Target, bacterial ferrous iron transport protein A: MENEAGEKRMPLTRLPEKKRAKVVEITGGAHLRDKLMGMGVYAGRELLKLSCIGLRGPVVVKTGRSVVAIGYGMAGKITVEAL

Starting antibody Fv: VH: QVQLQQSGPRLVRPSQTLSLTCAISGDSSSDGFLLVSWIRQSPSRGLEWLGRTISHFPGANDYAVSVKSRITVNPDTSRNQFTLQLNSVTPEDTALYYCAREENVGRKLFLEYWGQGTLVTVSS VL: QSALTQPASVSGSPGQSITISCTGTSSDGGRLLGVSWYQQHPDKAPKVLLYDVSKRPSGVSSRFSGSKSGNTASLTISGLQAEDQADYHCSSQLINNRLVFGGGTKLTVL

Structure prediction before any mutation:
Amino acid sequence: MENEAGEKRMPLTRLPEKKRAKVVEITGGAHLRDKLMGMGVYAGRELLKLSCIGLRGPVVVKTGRSVVAIGYGMAGKITVEAL
Amino acid sequence: QVQLQQSGPRLVRPSQTLSLTCAISGDSSSDGFLLVSWIRQSPSRGLEWLGRTISHFPGANDYAVSVKSRITVNPDTSRNQFTLQLNSVTPEDTALYYCAREENVGRKLFLEYWGQGTLVTVSS
Amino acid sequence: QSALTQPASVSGSPGQSITISCTGTSSDGGRLLGVSWYQQHPDKAPKVLLYDVSKRPSGVSSRFSGSKSGNTASLTISGLQAEDQADYHCSSQLINNRLVFGGGTKLTVL
């Protein structure tokens, strides 16, 4: 339910694989938020983290029935709360 | 079994675009996507990783610095196929080209299944 | 000028153990973050033997083992057999997930 430090809120890059979470906040400005919205990622959305590819590769998440890949940098700007 | 079948022309003229296709069969992706890399081999350079694509997510591609300005690797989602395009080729691009299905285990990447290879000659 | 240095050739007799080294030679390959080993017989595609230094995919003989110390990874083949005669390539995963290869090692079984 929590990250290694016992916190429920963390960047998506720190969420363990195969964990469900809810998007709390997207930082980095309106352009990034709009891009992520187009991918189905926005505040309040529940997602499942499927995988992080390699060491600093894309984070693959499931949002509803969709599977999307989010670049590592962008994923670091998505704050989630573990469910 | 996973099998990778390559196709494409074997002779390309300088300045043209090299285009190769890799078809994957027998793969059971549990997460709904595949990782595919392209590698080439020549006597002078040995094995050289060129780039990777994630099926259904072409915007997440990654490319070797040496070819980044000239390369595109794309999935064909309707046919479980992956293409390599290398623009503005020179004789130095003559090599045996492979596609490979890549695995991501514990965030460690390796090339588990390889295609048969396509020898591409770039000459006039 | 591979990012990883391997000996050009090694040899051994049937039944012996041999070791092939793979050493990082630049900042891109100097940290061996995810070392894999591939066997390549003449006119064939490479076949993975090990990933993440020492892990064997299903179907790979336990005669193939791997280790890493400092900036050098090693492939050891025990109980050497004639069919082990092949080229052996190491690769490393970089922090940005790009892959680099060593120059390859030709193993001769005498």

The modelled site centred on a target loop running from Ile53 to Pro58 and the strands beside it. The heavy chain (HC) covered Ile53, Gly54, Pro58, Val60 and the strand from Val67 to Ala69, while the light chain (LC) met the loop around Leu55. Antibody residues carry an HC or LC prefix and are numbered sequentially along each chain; unprefixed residues belong to the target. All structures were predicted, and every outcome was computed from their interfaces rather than measured.

The first mutant of the starting design combined HC F33Y and HC F57K. HC Phe33 had rested on Ile53 and Val60, and HC Phe57 on Val67, Val68 and Ala69. The pair was predicted to destabilize the complex severely, and no reliable pose emerged. Placing a charge against a nonpolar strand was the likelier cause, although lysine was not tested alone.

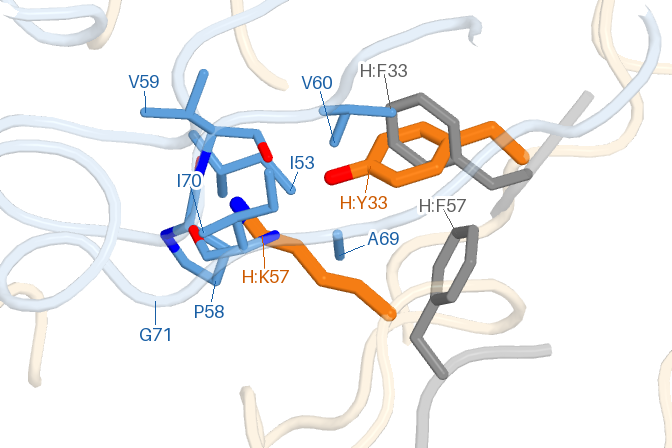
HC F57K and F33Y are overlaid on the starting pose near Ile53, Val60 and Ala69, with old side chains gray, new ones orange and target residues blue. Each close-up shows one of several predicted models, with close polar atoms joined by dashes; the text follows the consensus of the predictions, so the two can differ.

HC F33Y was next paired with HC F57Y, altering the same rings over Ile53, Val60 and the Ala69 strand. Predicted stability was essentially unchanged. HC Tyr33 kept its packing and formed a hydrogen bond to Ser51, but HC Asn104 lost its own bond to that serine, and HC Tyr57 packed only on Ala69. Gains and losses may have cancelled.

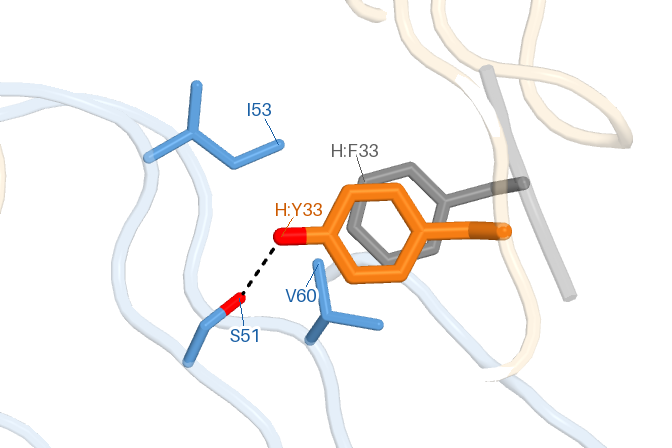
HC F33Y is shown with Ser51, Ile53 and Val60.

HC I54P replaced a CDR-H2 isoleucine that lay against Ile53 and Pro58. This replacement was predicted to destabilize the complex. The antibody could not be placed with confidence, perhaps because proline removed nonpolar packing and constrained the backbone.

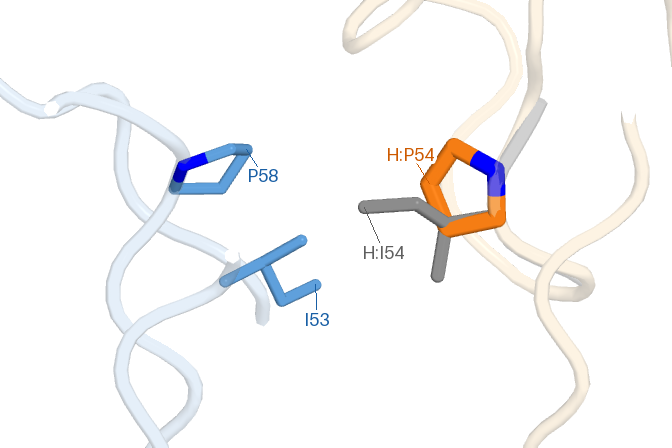
HC I54P is overlaid on the starting pose beside Ile53 and Pro58.

In CDR-H1, HC D31Y removed an aspartate that formed a salt bridge with Lys18. The computed stability held steady. Tyrosine only grazed Lys18 and Leu50, suggesting that the original salt bridge contributed little.

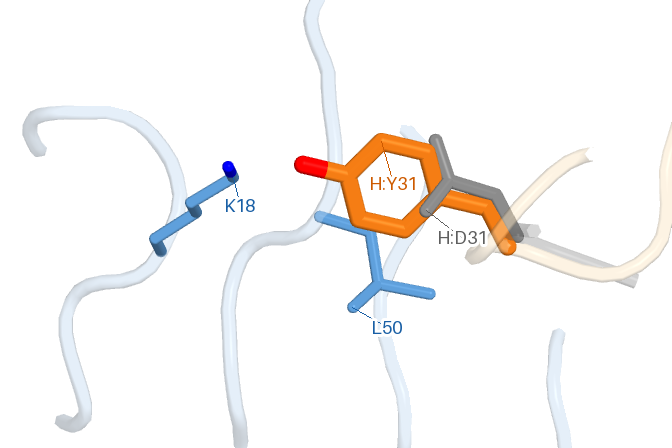
HC D31Y is shown with Lys18 and Leu50.

LC I95F put an aromatic ring in place of a CDR-L3 isoleucine that leaned on Leu55. It made no appreciable difference to predicted stability. The ring made only glancing contact with Leu55, while HC Phe33 gained packing on Ser51. The added bulk apparently found nothing to fill.

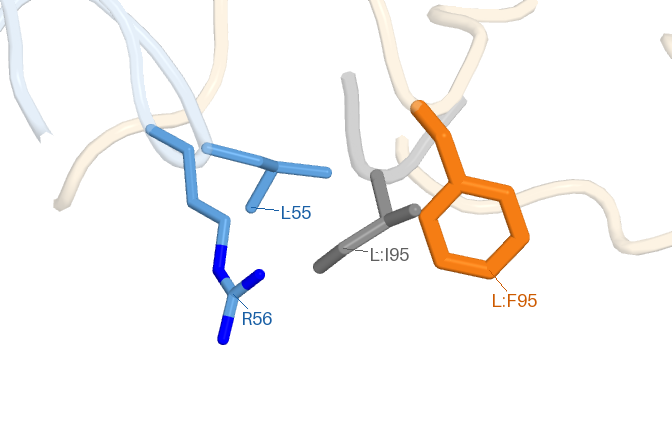
LC I95F is shown beside Leu55 and Arg56.

HC Leu109 in CDR-H3, which lay over Gly54, was changed by HC L109D. A large destabilization was predicted, with no dependable pose. Glycine offers no side chain to pair with a carboxylate, so burying a charge there was probably costly.

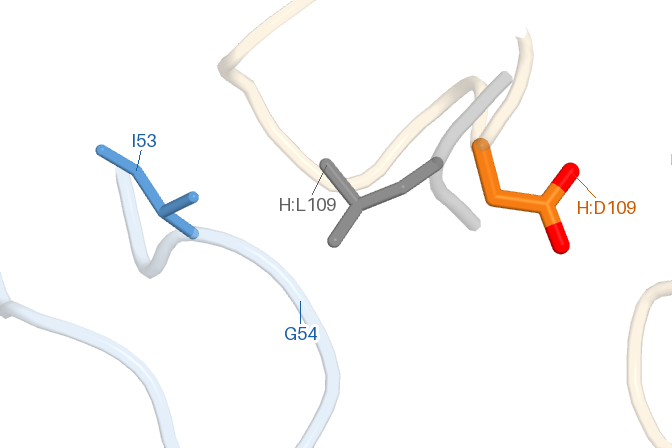
HC L109D is overlaid on the starting pose near Ile53 and Gly54.

HC F57W enlarged the ring that spanned Val67, Val68 and Ala69. The modelled complex was about as stable as the current lead, still the starting design. Tryptophan packed on Ala69 alone, so its extra surface seemed to go unused.

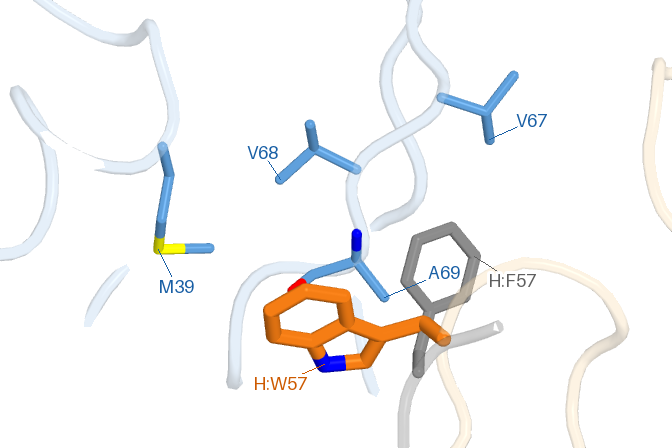
HC F57W is shown with Met39, Val67, Val68 and Ala69.

Another mutant joined HC I54D to LC N97Q. HC Ile54 had touched Ile53 and Pro58, while LC Asn97 had packed on Gly54 and hydrogen-bonded to the backbone of Ile53 and Leu55. Together they were predicted to destabilize the complex greatly, and the pose was left uncertain. A charge on a nonpolar surface, an amide too long for the backbone bonds, or both could have been responsible.

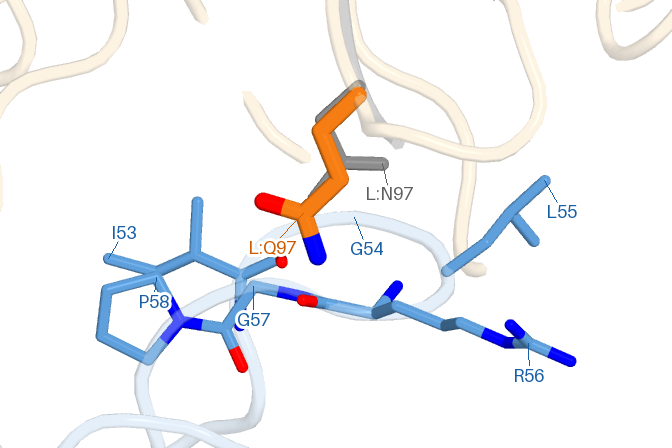
LC N97Q is overlaid on the starting pose along the loop from Ile53 to Pro58.

HC F57Y was then made alone, adding a hydroxyl to the ring over Val67, Val68 and Ala69. The prediction was neutral. Tyrosine retained only the Ala69 contact, and HC Phe33 picked up Ser51. As with tryptophan, keeping an aromatic ring appeared sufficient.

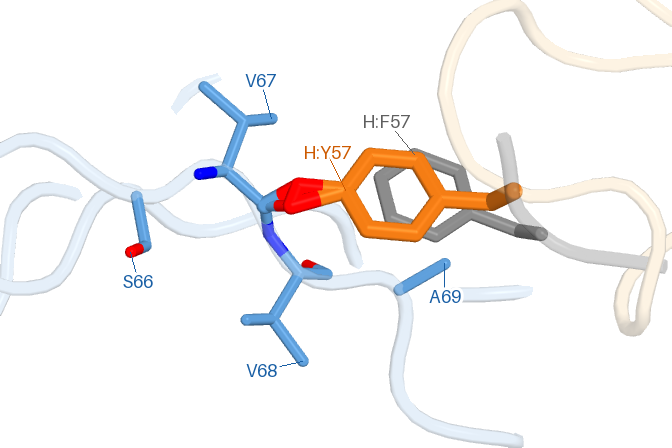
HC F57Y is shown with Ser66, Val67, Val68 and Ala69.

HC I54M exchanged the branched side chain on Ile53 and Pro58 for a flexible one. Stability was predicted to stay much the same. Methionine held Pro58 but not Ile53, suggesting that the position tolerated some variation in nonpolar shape.

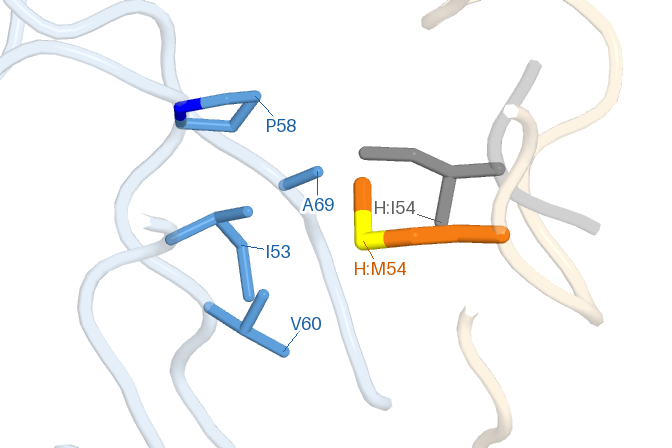
HC I54M is shown among Ile53, Pro58, Val60 and Ala69.

HC P58L replaced a CDR-H2 proline that had no consistent contact with the target. It was predicted to stabilize the complex, and this mutant became the current lead. Leucine packed against the helical residues Lys35, Leu36, Met39 and Met74, and its backbone hydrogen-bonded to those of Ala69 and Gly71. HC His56 also gained a backbone bond to Ala69, and HC Phe57 reached Pro58 and Gly71. Unlike proline, leucine has a backbone NH to donate, which probably helped the loop pair with the target strand while the side chain covered a largely nonpolar patch. These gains apparently outweighed the loss of the HC Asp31 salt bridge and the HC Asn104 bond to Ser51.

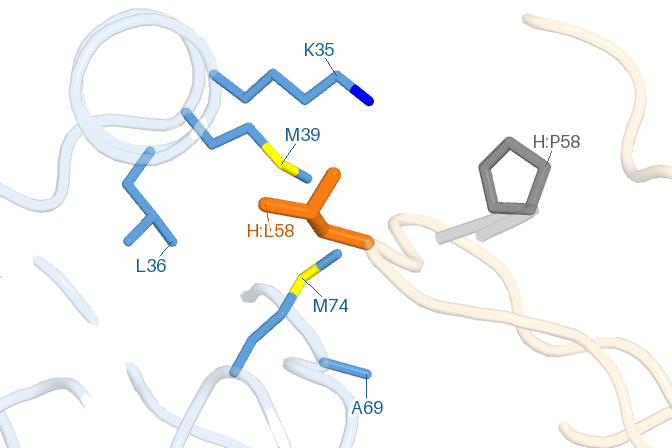
HC P58L is shown with Lys35, Leu36, Met39, Ala69 and Met74, with the earlier antibody overlaid on the new pose.

On this background, HC L58I was combined with LC L94F. HC Leu58 occupied the helical patch, whereas LC Leu94 only brushed Leu55. The pair left predicted stability about level. HC Ile58 reproduced the packing and backbone bonds, LC Phe94 remained peripheral, and LC Ile95 gained a backbone bond to Arg56. The patch seemed to accept either aliphatic isomer.

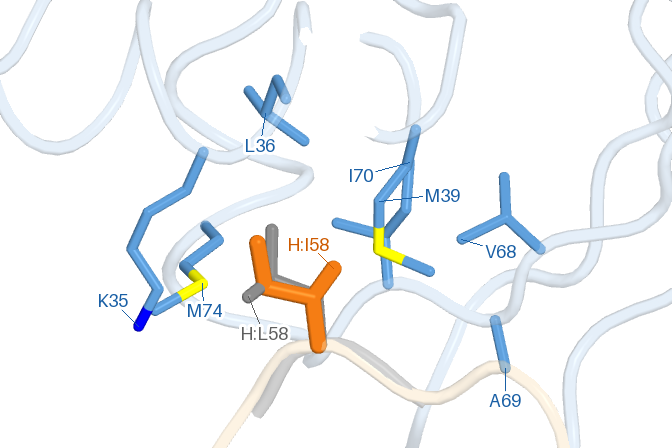
HC L58I is shown with Lys35, Leu36, Met39, Ala69 and Met74.

HC G106N added a side chain to a CDR-H3 glycine with no persistent target contact. Neither stabilization nor destabilization was predicted. Asparagine also found no steady partner, which probably explained the indifference.

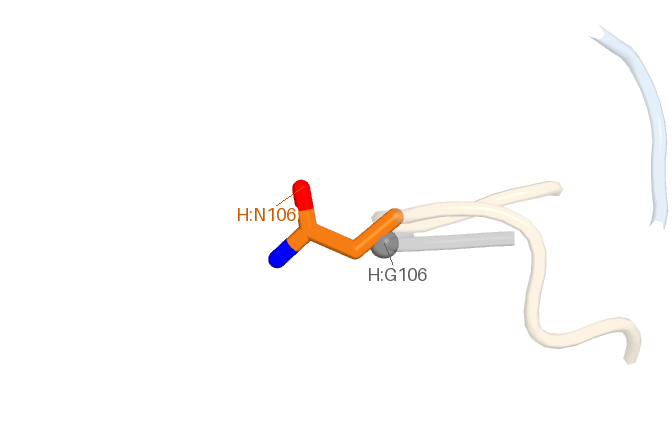
HC G106N is shown with no target residue close enough to draw.

HC D31E and HC F33Y were introduced together. In the current lead, HC Asp31 merely skimmed Leu50 and Val67, and HC Phe33 sat on Ile53 and Val60. The combination was predicted to stabilize the complex, and both replacements were carried forward. HC Glu31 restored the salt bridge with Lys18, packed on Leu50 and hydrogen-bonded to Ser51. HC Tyr33 kept the existing packing, and HC Ile54 gained Ala69. The longer reach of glutamate was a plausible explanation, but neither replacement was tested alone.

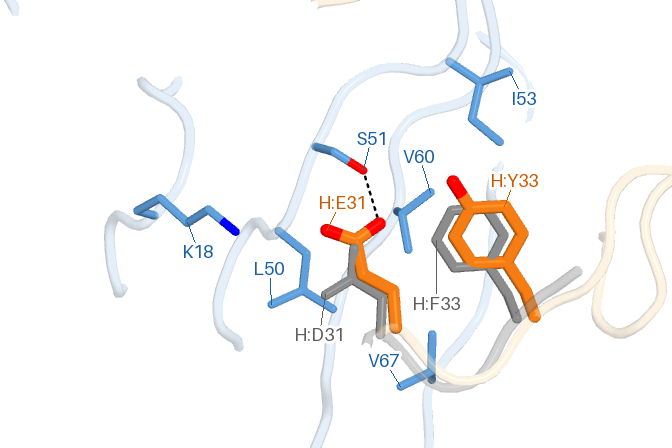
HC D31E and F33Y are shown with Lys18, Leu50, Ser51, Ile53, Val60 and Val67.

The next mutant carried HC L58S and LC L99F, changing the leucine on the helical patch and another that made no regular target contact. Relative to the current lead, the pair was predicted to destabilize the complex. Neither new residue engaged the target steadily, and HC Ile54 traded Ala69 for Ile53. Loss of the HC Leu58 packing and backbone bonds was the likely cause, although an LC contribution could not be excluded.

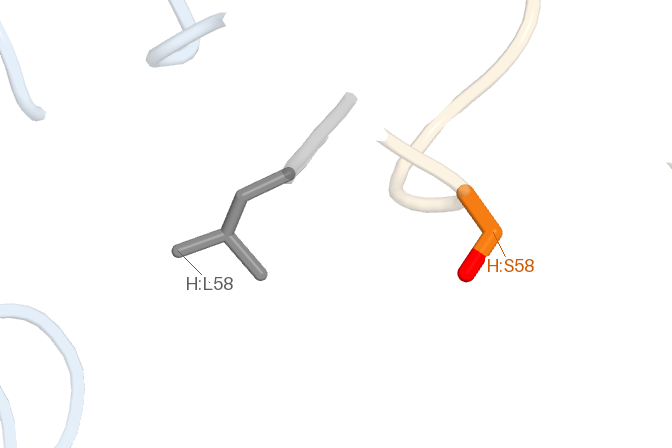
HC L58S is shown with the earlier antibody overlaid on the new pose and no target residue drawn.

HC G106N was tried again in the current lead, where the glycine still lacked a steady partner. Computed stability again scarcely moved. The asparagine remained unengaged, consistent with a position outside the contact surface.

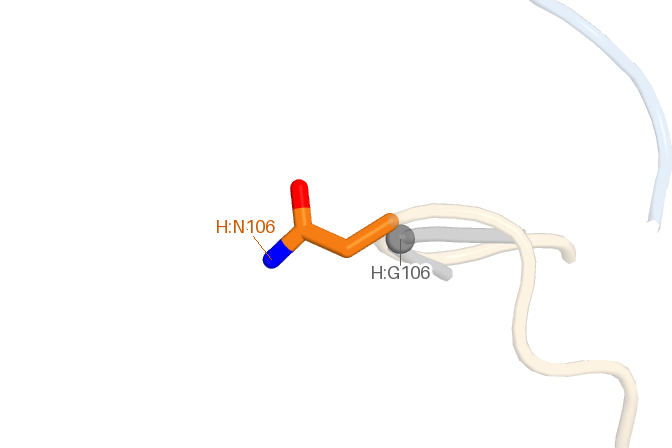
HC G106N is shown without nearby target residues.

LC I95S substituted a small polar residue for the isoleucine against Leu55. Stabilization of the complex was predicted, making this mutant the current lead. Serine hardly reached Leu55, HC Ile54 gained packing on Ile53, and LC Asn97 lost its bond to the Ile53 backbone. These contacts did not readily explain the gain.

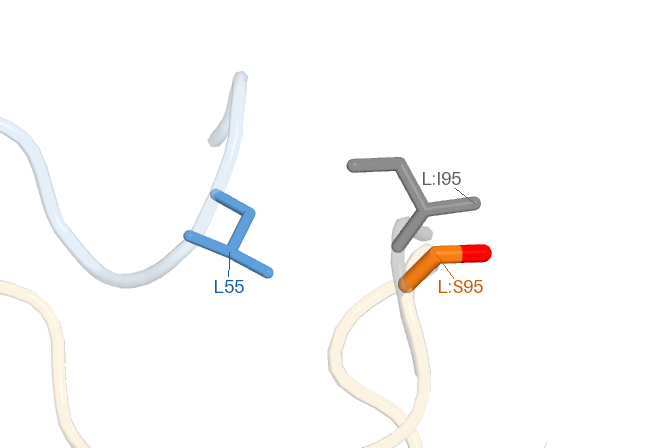
LC I95S is shown beside Leu55.

HC L58P restored proline where leucine contacted Lys35, Leu36, Met39 and Met74 and bonded to Ala69 and Gly71. The reversion was predicted to destabilize the complex strongly. Proline kept none of these contacts, HC Glu31 lost Leu50 and Ser51, HC Ile54 lost Ala69, and HC Arg107 approached the like-charged Lys49. New hydrogen bonds from HC Tyr33 to Ser51 and from LC Asn97 to the Ile53 backbone did not compensate, supporting a role for HC Leu58 as an anchor.

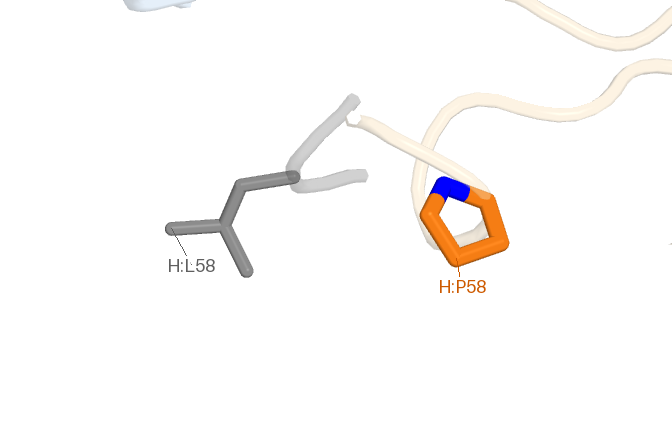
HC L58P is shown with the earlier antibody overlaid on the new pose and no target residue drawn.

The best design overall carried HC D31E, HC F33Y, HC P58L and LC I95S. It was predicted to form a far more stable complex than the starting design, with a confidently modelled interface.

Final antibody Fv: VH: QVQLQQSGPRLVRPSQTLSLTCAISGDSSSEGYLLVSWIRQSPSRGLEWLGRTISHFLGANDYAVSVKSRITVNPDTSRNQFTLQLNSVTPEDTALYYCAREENVGRKLFLEYWGQGTLVTVSS VL: QSALTQPASVSGSPGQSITISCTGTSSDGGRLLGVSWYQQHPDKAPKVLLYDVSKRPSGVSSRFSGSKSGNTASLTISGLQAEDQADYHCSSQLSNNRLVFGGGTKLTVL

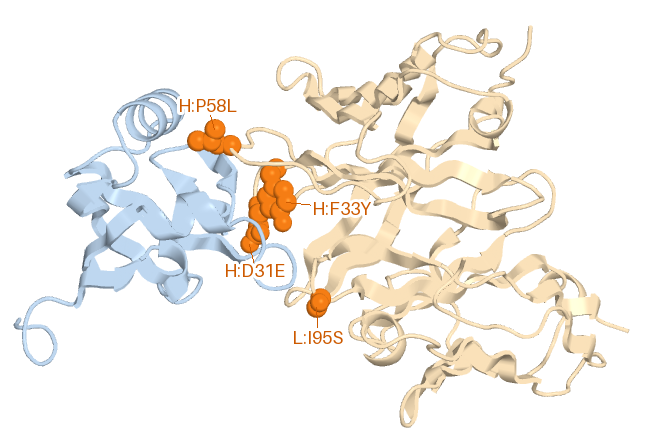
The whole final complex is shown with the target pale blue, the antibody pale orange and the side chains that differ from the start as orange spheres.

The predictions most clearly favored an aliphatic residue, leucine or apparently isoleucine, at HC position 58. There it covered Lys35, Leu36, Met39 and Met74 while the CDR-H2 backbone paired with Ala69 and Gly71. Aromatic rings at HC 33 and 57 and isoleucine or methionine at HC 54 suited the nonpolar surface of Ile53, Pro58, Val60 and Ala69. Glutamate at HC 31, reaching Lys18 and Ser51, was favored in combination with HC Tyr33. The loop around Gly54 was held by HC Leu35, HC Leu109 and the amides of HC Asn104 and LC Asn97, along with HC Arg107, which also formed a salt bridge with Glu17. Serine was preferred at LC 95, and extra bulk there or at HC 57 brought nothing.

The predictions disfavored proline at HC 54 or 58 and aspartate at HC 109. On the weaker evidence of paired replacements, they also argued against charges at HC 54 and 57, serine at HC 58 and glutamine at LC 97.